Q: What surface does this minibinder cover on its target, a DhaL domain-containing protein from an unclassified Methylobacterium?

The target sequence is MTPDMKRLCEAAFSACERRSLLADPEDAEAIVRAMLKELREPSEAMRAAGQAGQRAFDVMPGAGSGYLSSEPYTFAAIIDYVLTEPT

The 65-residue starting binder is SKRERIRKLKVFRKLVRAIMREYRRRTRRARRRGDPDSAVTANALYKLLRQVDKLAKAEIRELEA

Co-folded model of the target and the binder:
């Protein structure tokens, strides 16, 4: 588990504990907000993953078509890095 | 206490799974309407939440052992 994944999990759980873990939309929103707040402060490794994602996007079929935007793909690359498990 | 921790984790999992279902629906809708940019984004968030739920499940199993 990457340190970034651990940080996200701890933030999500803490947000739920503060709200007494009632199962309603406001509690679900608190989880998402806590995780997004942590993602606003990307680590060096997360930034490097985003840069690699941009490079991968630049060579994708259709990248120059105007139909695709790079931002979703760089975002997904950062998330895939955070989800990476050690071998 | 261990029992209270398990109860809190189970409630946490219910919340996470509710959010997972929403992002799975968003992914499907974006694919059907031919919007891959939105589908890629929603699917990335779905995968993140799935892993959070998997880790919570593993902790519950460890506490119950």
């Amino acid at each position: 588990m990457t340190p970034d994944m651990k940080r996200l999990c701890e933030a999500a759980f803490s947000a739920c504990e503060r709200r007494s873990l009632l199962a309603d939309p406001e509690d679900a929103e608190a989880i998402v907000r806590a995780m997004l707040k942590e993602l606003r402060e990307p680590s060096e490794a997360m930034r490097a993953a985003g840069q690699a994602g941009q490079r991968a996007f630049d060579v994708m079929p259709g990248a120059g078509s105007g139909y695709l935007s790079s931002e979703p793909y760089t975002f997904a690359a950062i998330i895939d890095y955070v989800l990476t498990e050690p071998t | 206490s261990k029992r209270e921790r398990i109860r809190k984790l189970k409630v946490f999992r219910k919340l996470v799974r509710a959010i997972m279902r929403e992002y799975r629906r968003r992914t499907r809708r974006a694919r059907r309407r031919g919007d891959p940019d939105s589908a890629v984004t929603a699917n990335a968030l779905y995968k993140l939440l799935r892993q959070v739920d998997k880790l919570a499940k593993a902790e519950i199993r460890e506490l119950e052992a």

A: It covers a largely hydrophobic patch of target helices, bordered by loops and acidic side chains, and lays two helices of its own across it. All structures and binding effects here are predictions, and none is measured. Each trial makes replacements in the best binder so far, called the baseline.

Q: Does the variant with V11W, D37L and V40L bind less well than the starting design?

A: Yes, it is predicted to bind less well. In the baseline, binder V11 touches target L21, binder V40 meets target P72 and Y73, and binder D37 hydrogen-bonds to target S69. Leucine's side chain cannot make those bonds, which may matter, but the variant has no reliable pose to inspect.

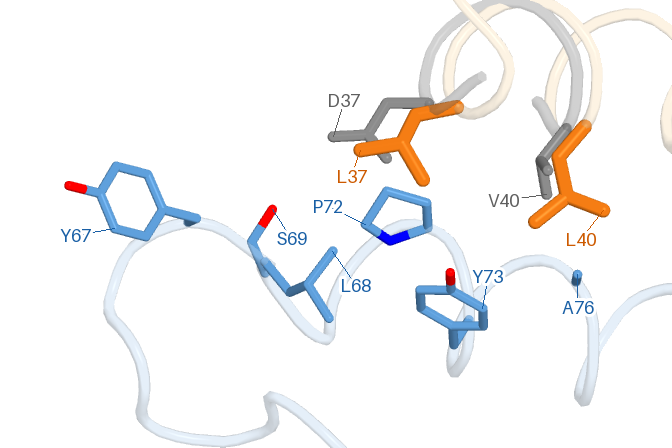
D37L and V40L beside target S69, P72 and Y73, with old side chains gray, new ones orange and target residues blue. Throughout, dashed lines are the polar contacts of just the one model drawn; a bond that most other predictions lack is treated as absent in the text.

Q: Which way do K8L and L48V shift affinity?

A: Downward; predicted affinity drops. Binder K8 rests on target L21, while binder L48 sits among target M5, L8, M35 and I79. The shorter valine may underfill that hydrophobic pocket, though the new contacts are uncertain.

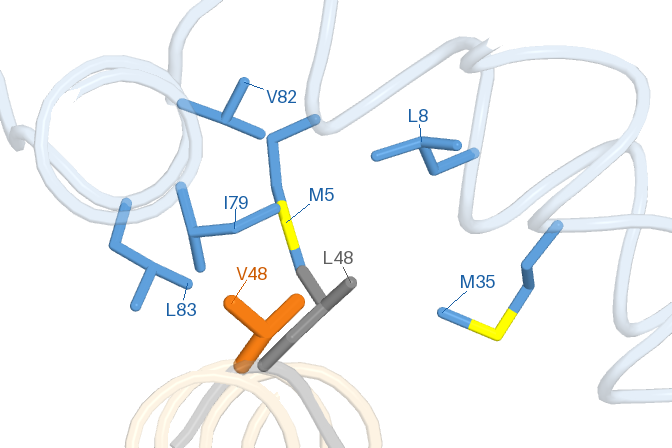
L48V overlaid on the baseline pose, with target M5, L8, M35 and I79.

Q: After L15N and D37N, does the binder attach better?

A: Yes, it is predicted to attach far better, and both replacements enter the baseline. Binder N37, early in the second helix, keeps the hydrogen bonds to target S69, adds one to the backbone of target Y67 and contacts target L68. Unlike aspartate, asparagine has a side chain that donates hydrogen bonds, which may suit this loop. Binder N15 only grazes the target, where leucine lay against target A23, D27 and I31. Elsewhere, binder K8 leaves target L21 for F13 and a salt bridge with E17, and binder L49 gains target V32. Neither replacement can take sole credit.

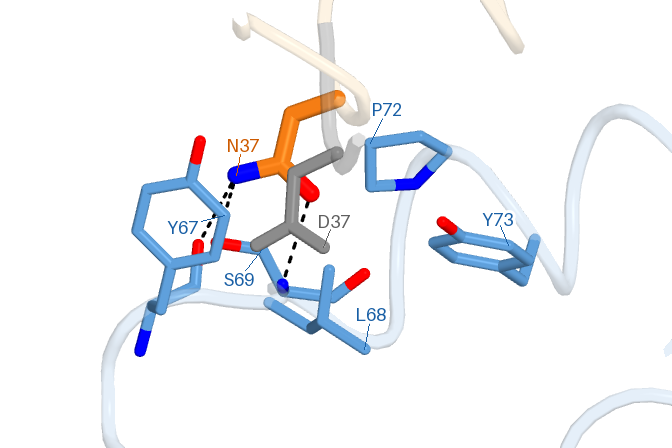
D37N beside target Y67, L68, S69 and P72.

Q: How does the variant with N37D and Q51E compare with the baseline?

A: It probably underperforms by a wide margin, and no dependable pose emerges. Binder position 37 loses the amide that engages the target loop, while binder Q51, against target M5 and L83, becomes charged. Either could be costly.

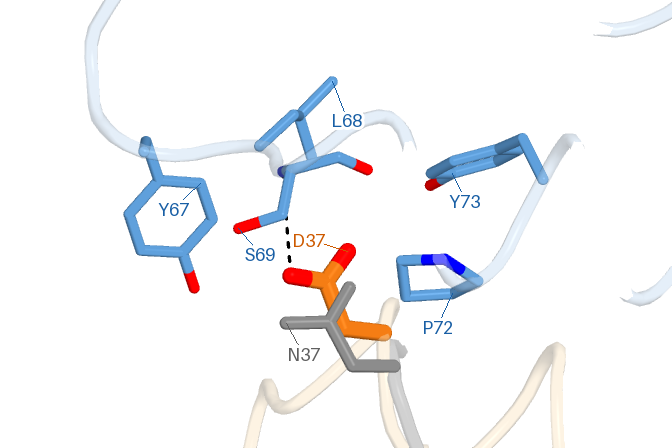
N37D beside target Y67, L68, S69 and P72.

Q: Does the variant with P36A, A44Y and L48Y bind less well?

A: Yes, far less well in the prediction. Binder P36 leans on target Y67 and L68, binder A44 fits against target F75, A76 and I79, and binder L48 fills the neighboring pocket. Two tyrosines may overcrowd this face, although their placement is unresolved.

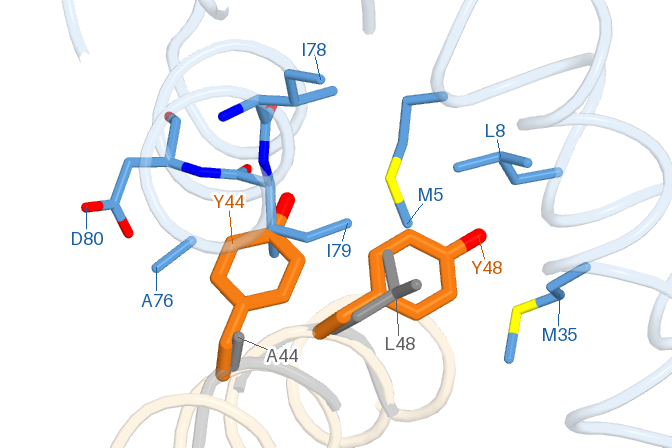
L48Y and A44Y overlaid on the baseline pose, with target M5, M35, A76 and I79.

Q: Predict the direction in which L48I and L49N move affinity.

A: Downward; affinity likely falls steeply, with no trustworthy pose. Binder L49 covers target V32 and M35, which offer a polar amide little. Isoleucine at binder position 48 stays hydrophobic but branches nearer the backbone, so it may fit differently.

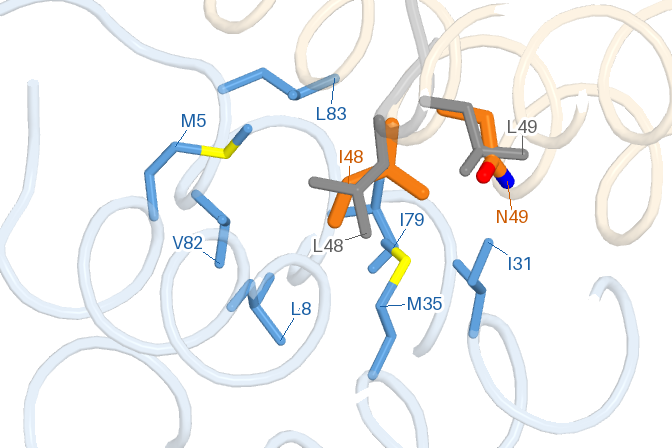
L48I and L49N near target M5, L8, I31 and M35.

Q: With N15Y and A18E, does the binder attach better?

A: No, it is expected to attach far less well. In the first helix, binder N15 only brushes the target and binder A18 makes no lasting contact. The variant cannot be placed reliably, and the contacts do not explain the loss.

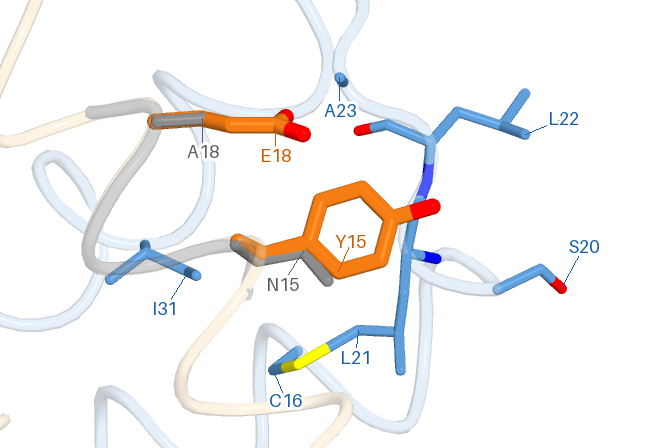
N15Y and A18E overlaid on the baseline pose, with target C16, L22, A23 and I31.

Q: Evaluate N15L, D35G and L45I against the baseline.

A: The variant probably performs far worse, and its contacts are unresolved. Leucine returns to binder position 15, and binder D35 only skims target Y67. Glycine might loosen that binder loop, or isoleucine might disturb the fit of binder L45 against target V32 and F75.

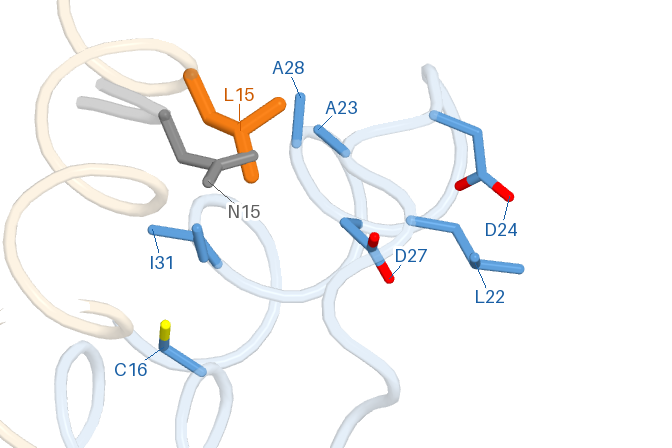
N15L near target C16, A23, D27 and I31.

Q: Do I19Y, Y23F and G34V make it bind less well?

A: Yes, modelled binding is far weaker, with no settled pose. Binder I19 touches target A28 and I31, binder Y23 touches target V32, and the backbone of binder G34 hydrogen-bonds to target Y67. Tyrosine may be too bulky at position 19, or valine may resist a loop shape that glycine allows.

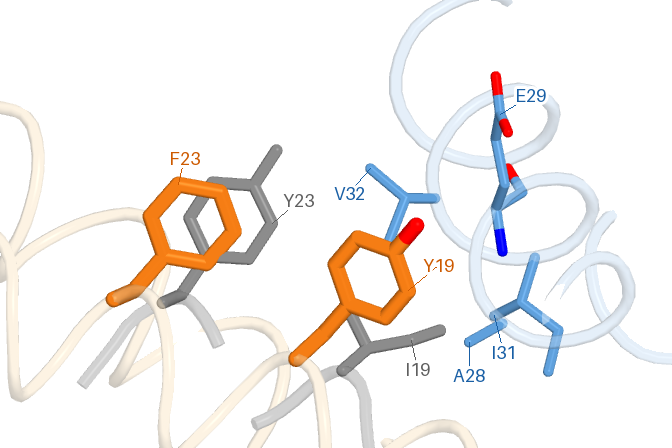
I19Y and Y23F beside target A28, E29, I31 and V32.

Q: Where does affinity go with K8F and V16A?

A: Sharply downward, by prediction. Binder K8 lies on target F13 and pairs with target E17, a salt bridge that phenylalanine cannot form. Binder V16 hardly reaches target I31, but might support the binder's own fold. Without a clear pose, both explanations remain tentative.

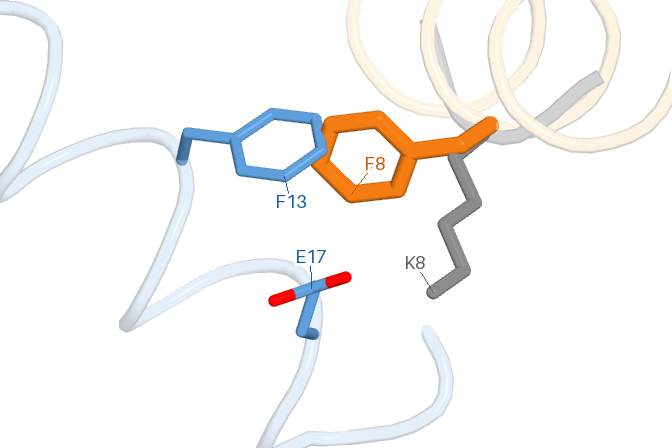
K8F overlaid on the baseline pose, with target F13 and E17.

Q: Does the binder attach better after K8E, L9Q and L48M?

A: No, computed attachment is far poorer, and the arrangement is uncertain. Glutamate at binder position 8 could repel target E17, while glutamine makes the contact of binder position 9 with target F13 more polar. Those changes obscure whether methionine suits the pocket around binder position 48.

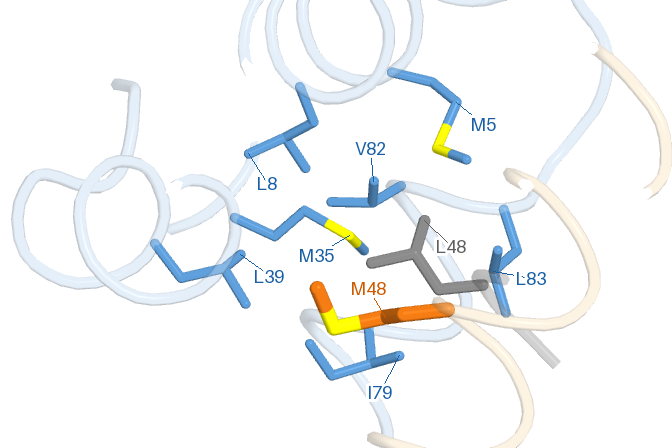
L48M among target M5, L8, M35 and I79.

Q: How do G34R and L45Y fare against the baseline?

A: The pair probably underperforms it greatly, giving no convincing pose. Tyrosine may crowd target V32 and F75, where binder L45 fits. The loop glycine beside target Y67 is also lost again, though once more alongside another replacement.

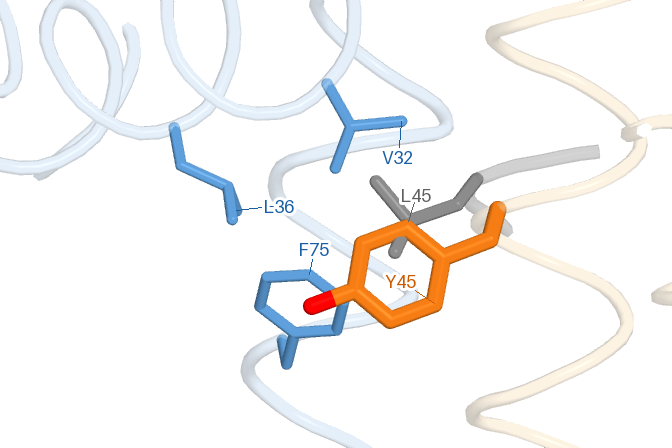
L45Y beside target V32, L36 and F75.

Q: Does the variant with F12L, N37S and Q51F bind less well?

A: Yes, predicted binding is far worse. The ring of binder F12 covers target A12, F13 and C16, and leucine offers less surface. Serine may be too short to bond with both target Y67 and S69, and phenylalanine adds bulk by target M5 and L83. No firm pose distinguishes these possibilities.

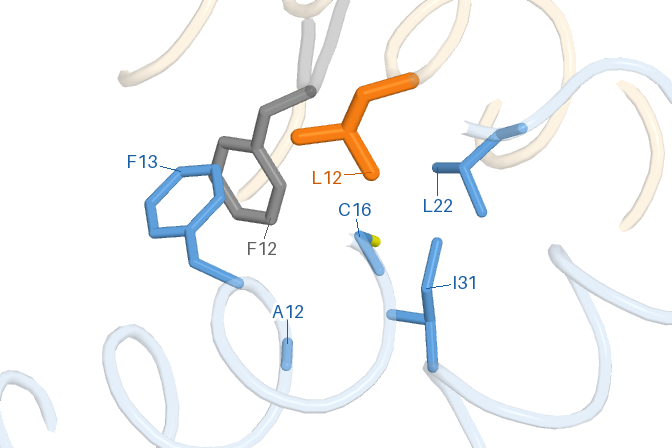
F12L beside target A12, F13, C16 and I31.

Q: In which direction do I19L, T41W and L55N shift affinity?

A: Upward; affinity likely rises, and all three join the baseline. Binder L19 retains target A28 and I31 and adds E29 and V32. Binder W41 spans target P72 and F75, where threonine reached only F75. Binder N55 touches target C9 in place of M1 and M5. Broader hydrophobic packing plausibly helps, but no single replacement is isolated.

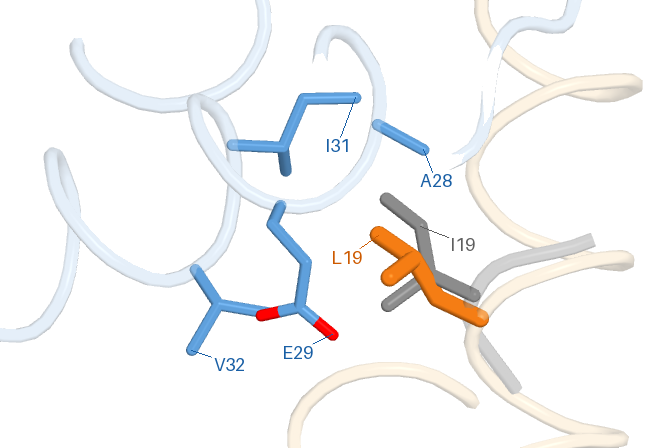
I19L beside target A28, E29, I31 and V32.

Q: After A18F and A42D, does it attach better than before?

A: Yes, it is predicted to attach better, and both are carried forward. Binder F18 reaches target P25 and A28, where alanine had no stable contact. Binder position 42 has no consistent target partner before or after. The ring's added coverage is a plausible cause, though the aspartate may contribute indirectly.

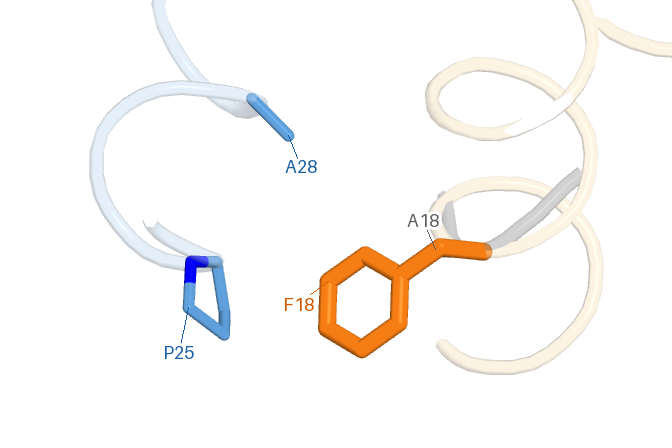
A18F beside target P25 and A28.

Q: Evaluate the effect of K8I, L19E and L48I.

A: The variant probably falls far short of the baseline, and its pose is undetermined. It removes the partner of target E17, puts a charge where binder L19 meets target A28, E29, I31 and V32, and reshapes the pocket-filling side chain at binder position 48. Any of these could hurt.

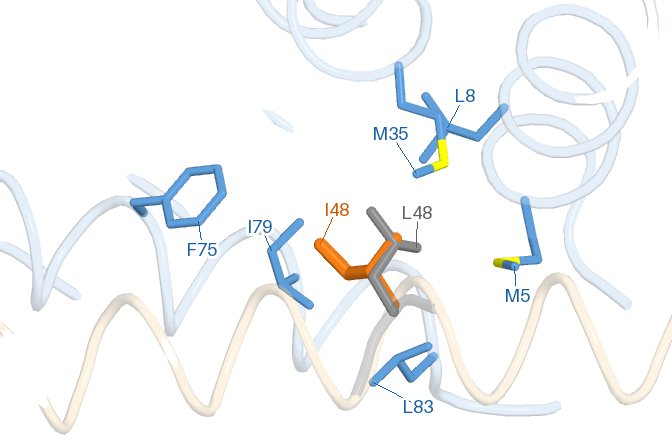
L48I overlaid on the baseline pose, with target M5, L8, M35 and I79.

Q: Does it bind less well with F12V, P36I and V40Y?

A: Yes, it is expected to bind far less well. Valine likely cannot cover target A12, F13, C16 and I31 as binder F12 does. Larger side chains at binder positions 36 and 40 may crowd target Y67, L68, P72 and Y73, but the new geometry is too uncertain to tell.

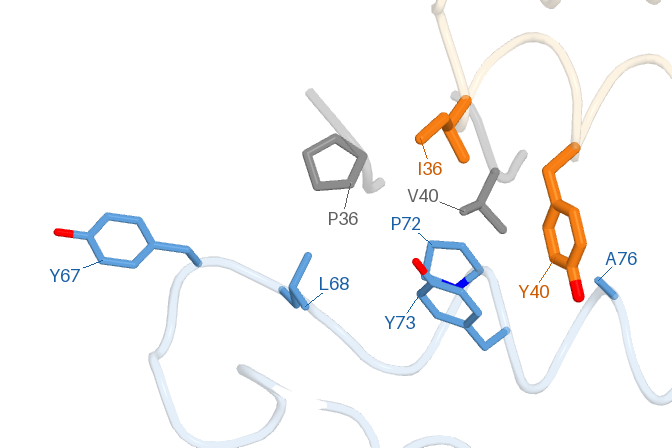
V40Y and P36I beside target Y67, L68, P72 and Y73.

Q: Predict which way F18Y, L19E and W41T move affinity.

A: Downward; affinity likely drops a long way, although a pose persists. Binder Y18 keeps target P25 and A28. Binder E19 hydrogen-bonds to the backbone of target E29 but loses target I31, and binder T41 retains target F75 while giving up L36 and P72. Binder Y23 also loses its hydrogen bond and packing with target E29, and binder L45 loses target V32, while binder N15 gains target A23 and A28. Lost packing and two neighboring acids may outweigh the gains.

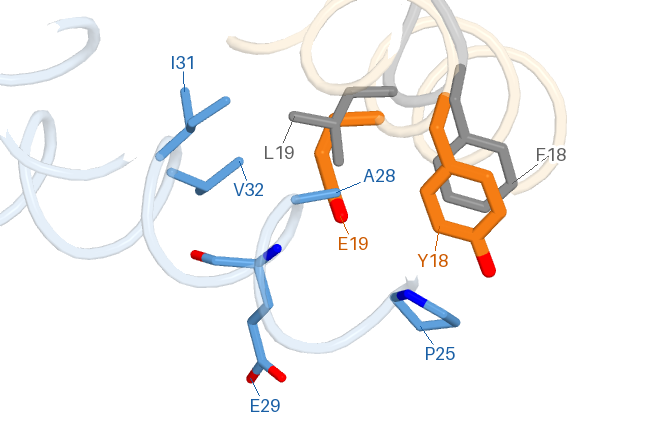
L19E and F18Y beside target P25, A28, E29, I31 and V32.

Q: Which design is best overall?

A: The one carrying L15N, A18F, I19L, D37N, T41W, A42D and L55N. It is predicted to bind far better than the start, with a confidently modelled interface.

Its sequence is SKRERIRKLKVFRKNVRFLMREYRRRTRRARRRGDPNSAVWDNALYKLLRQVDKNAKAEIRELEA

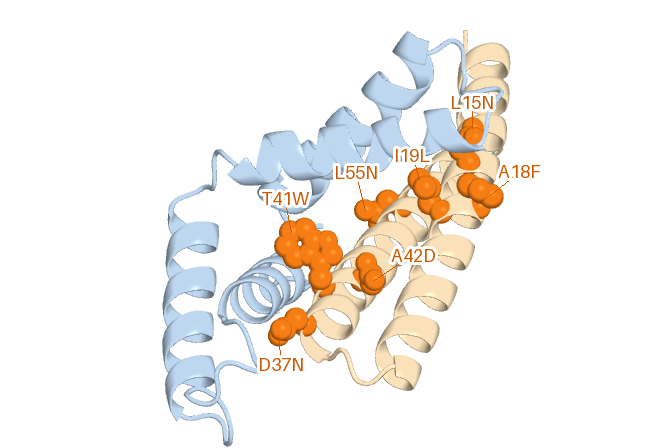
The whole final complex, with the target pale blue, the binder pale orange and side chains that differ from the start as orange spheres.

Q: What does this target want from a binder?

A: The predictions favor a closely fitted hydrophobic face with specific polar contacts around it. On the first helix, that means aromatic binder F12 against target F13 and C16, aromatic binder F18 over target P25 and A28, and aliphatic binder L19 on target I31 and V32. On the second, it means broad binder W41 on target P72 and F75, small binder A44 against target A76, and binder L45, L48 and L49 across target M5, L8, V32, M35 and I79.

At the edges, they favor an amide at binder position 37 for the target loop from Y67 to S69, with binder G34, P36 and V40 nearby, and a positive charge at binder position 8 for target E17. Binder K47 also pairs with target D80, though no trial varies it.

They disfavor variants that shrink binder F12, put an acid at binder position 19, remove binder K8 or G34, reshape binder L45 or L48, or make binder L49 polar. Since every trial combines replacements, each single-position preference remains an inference.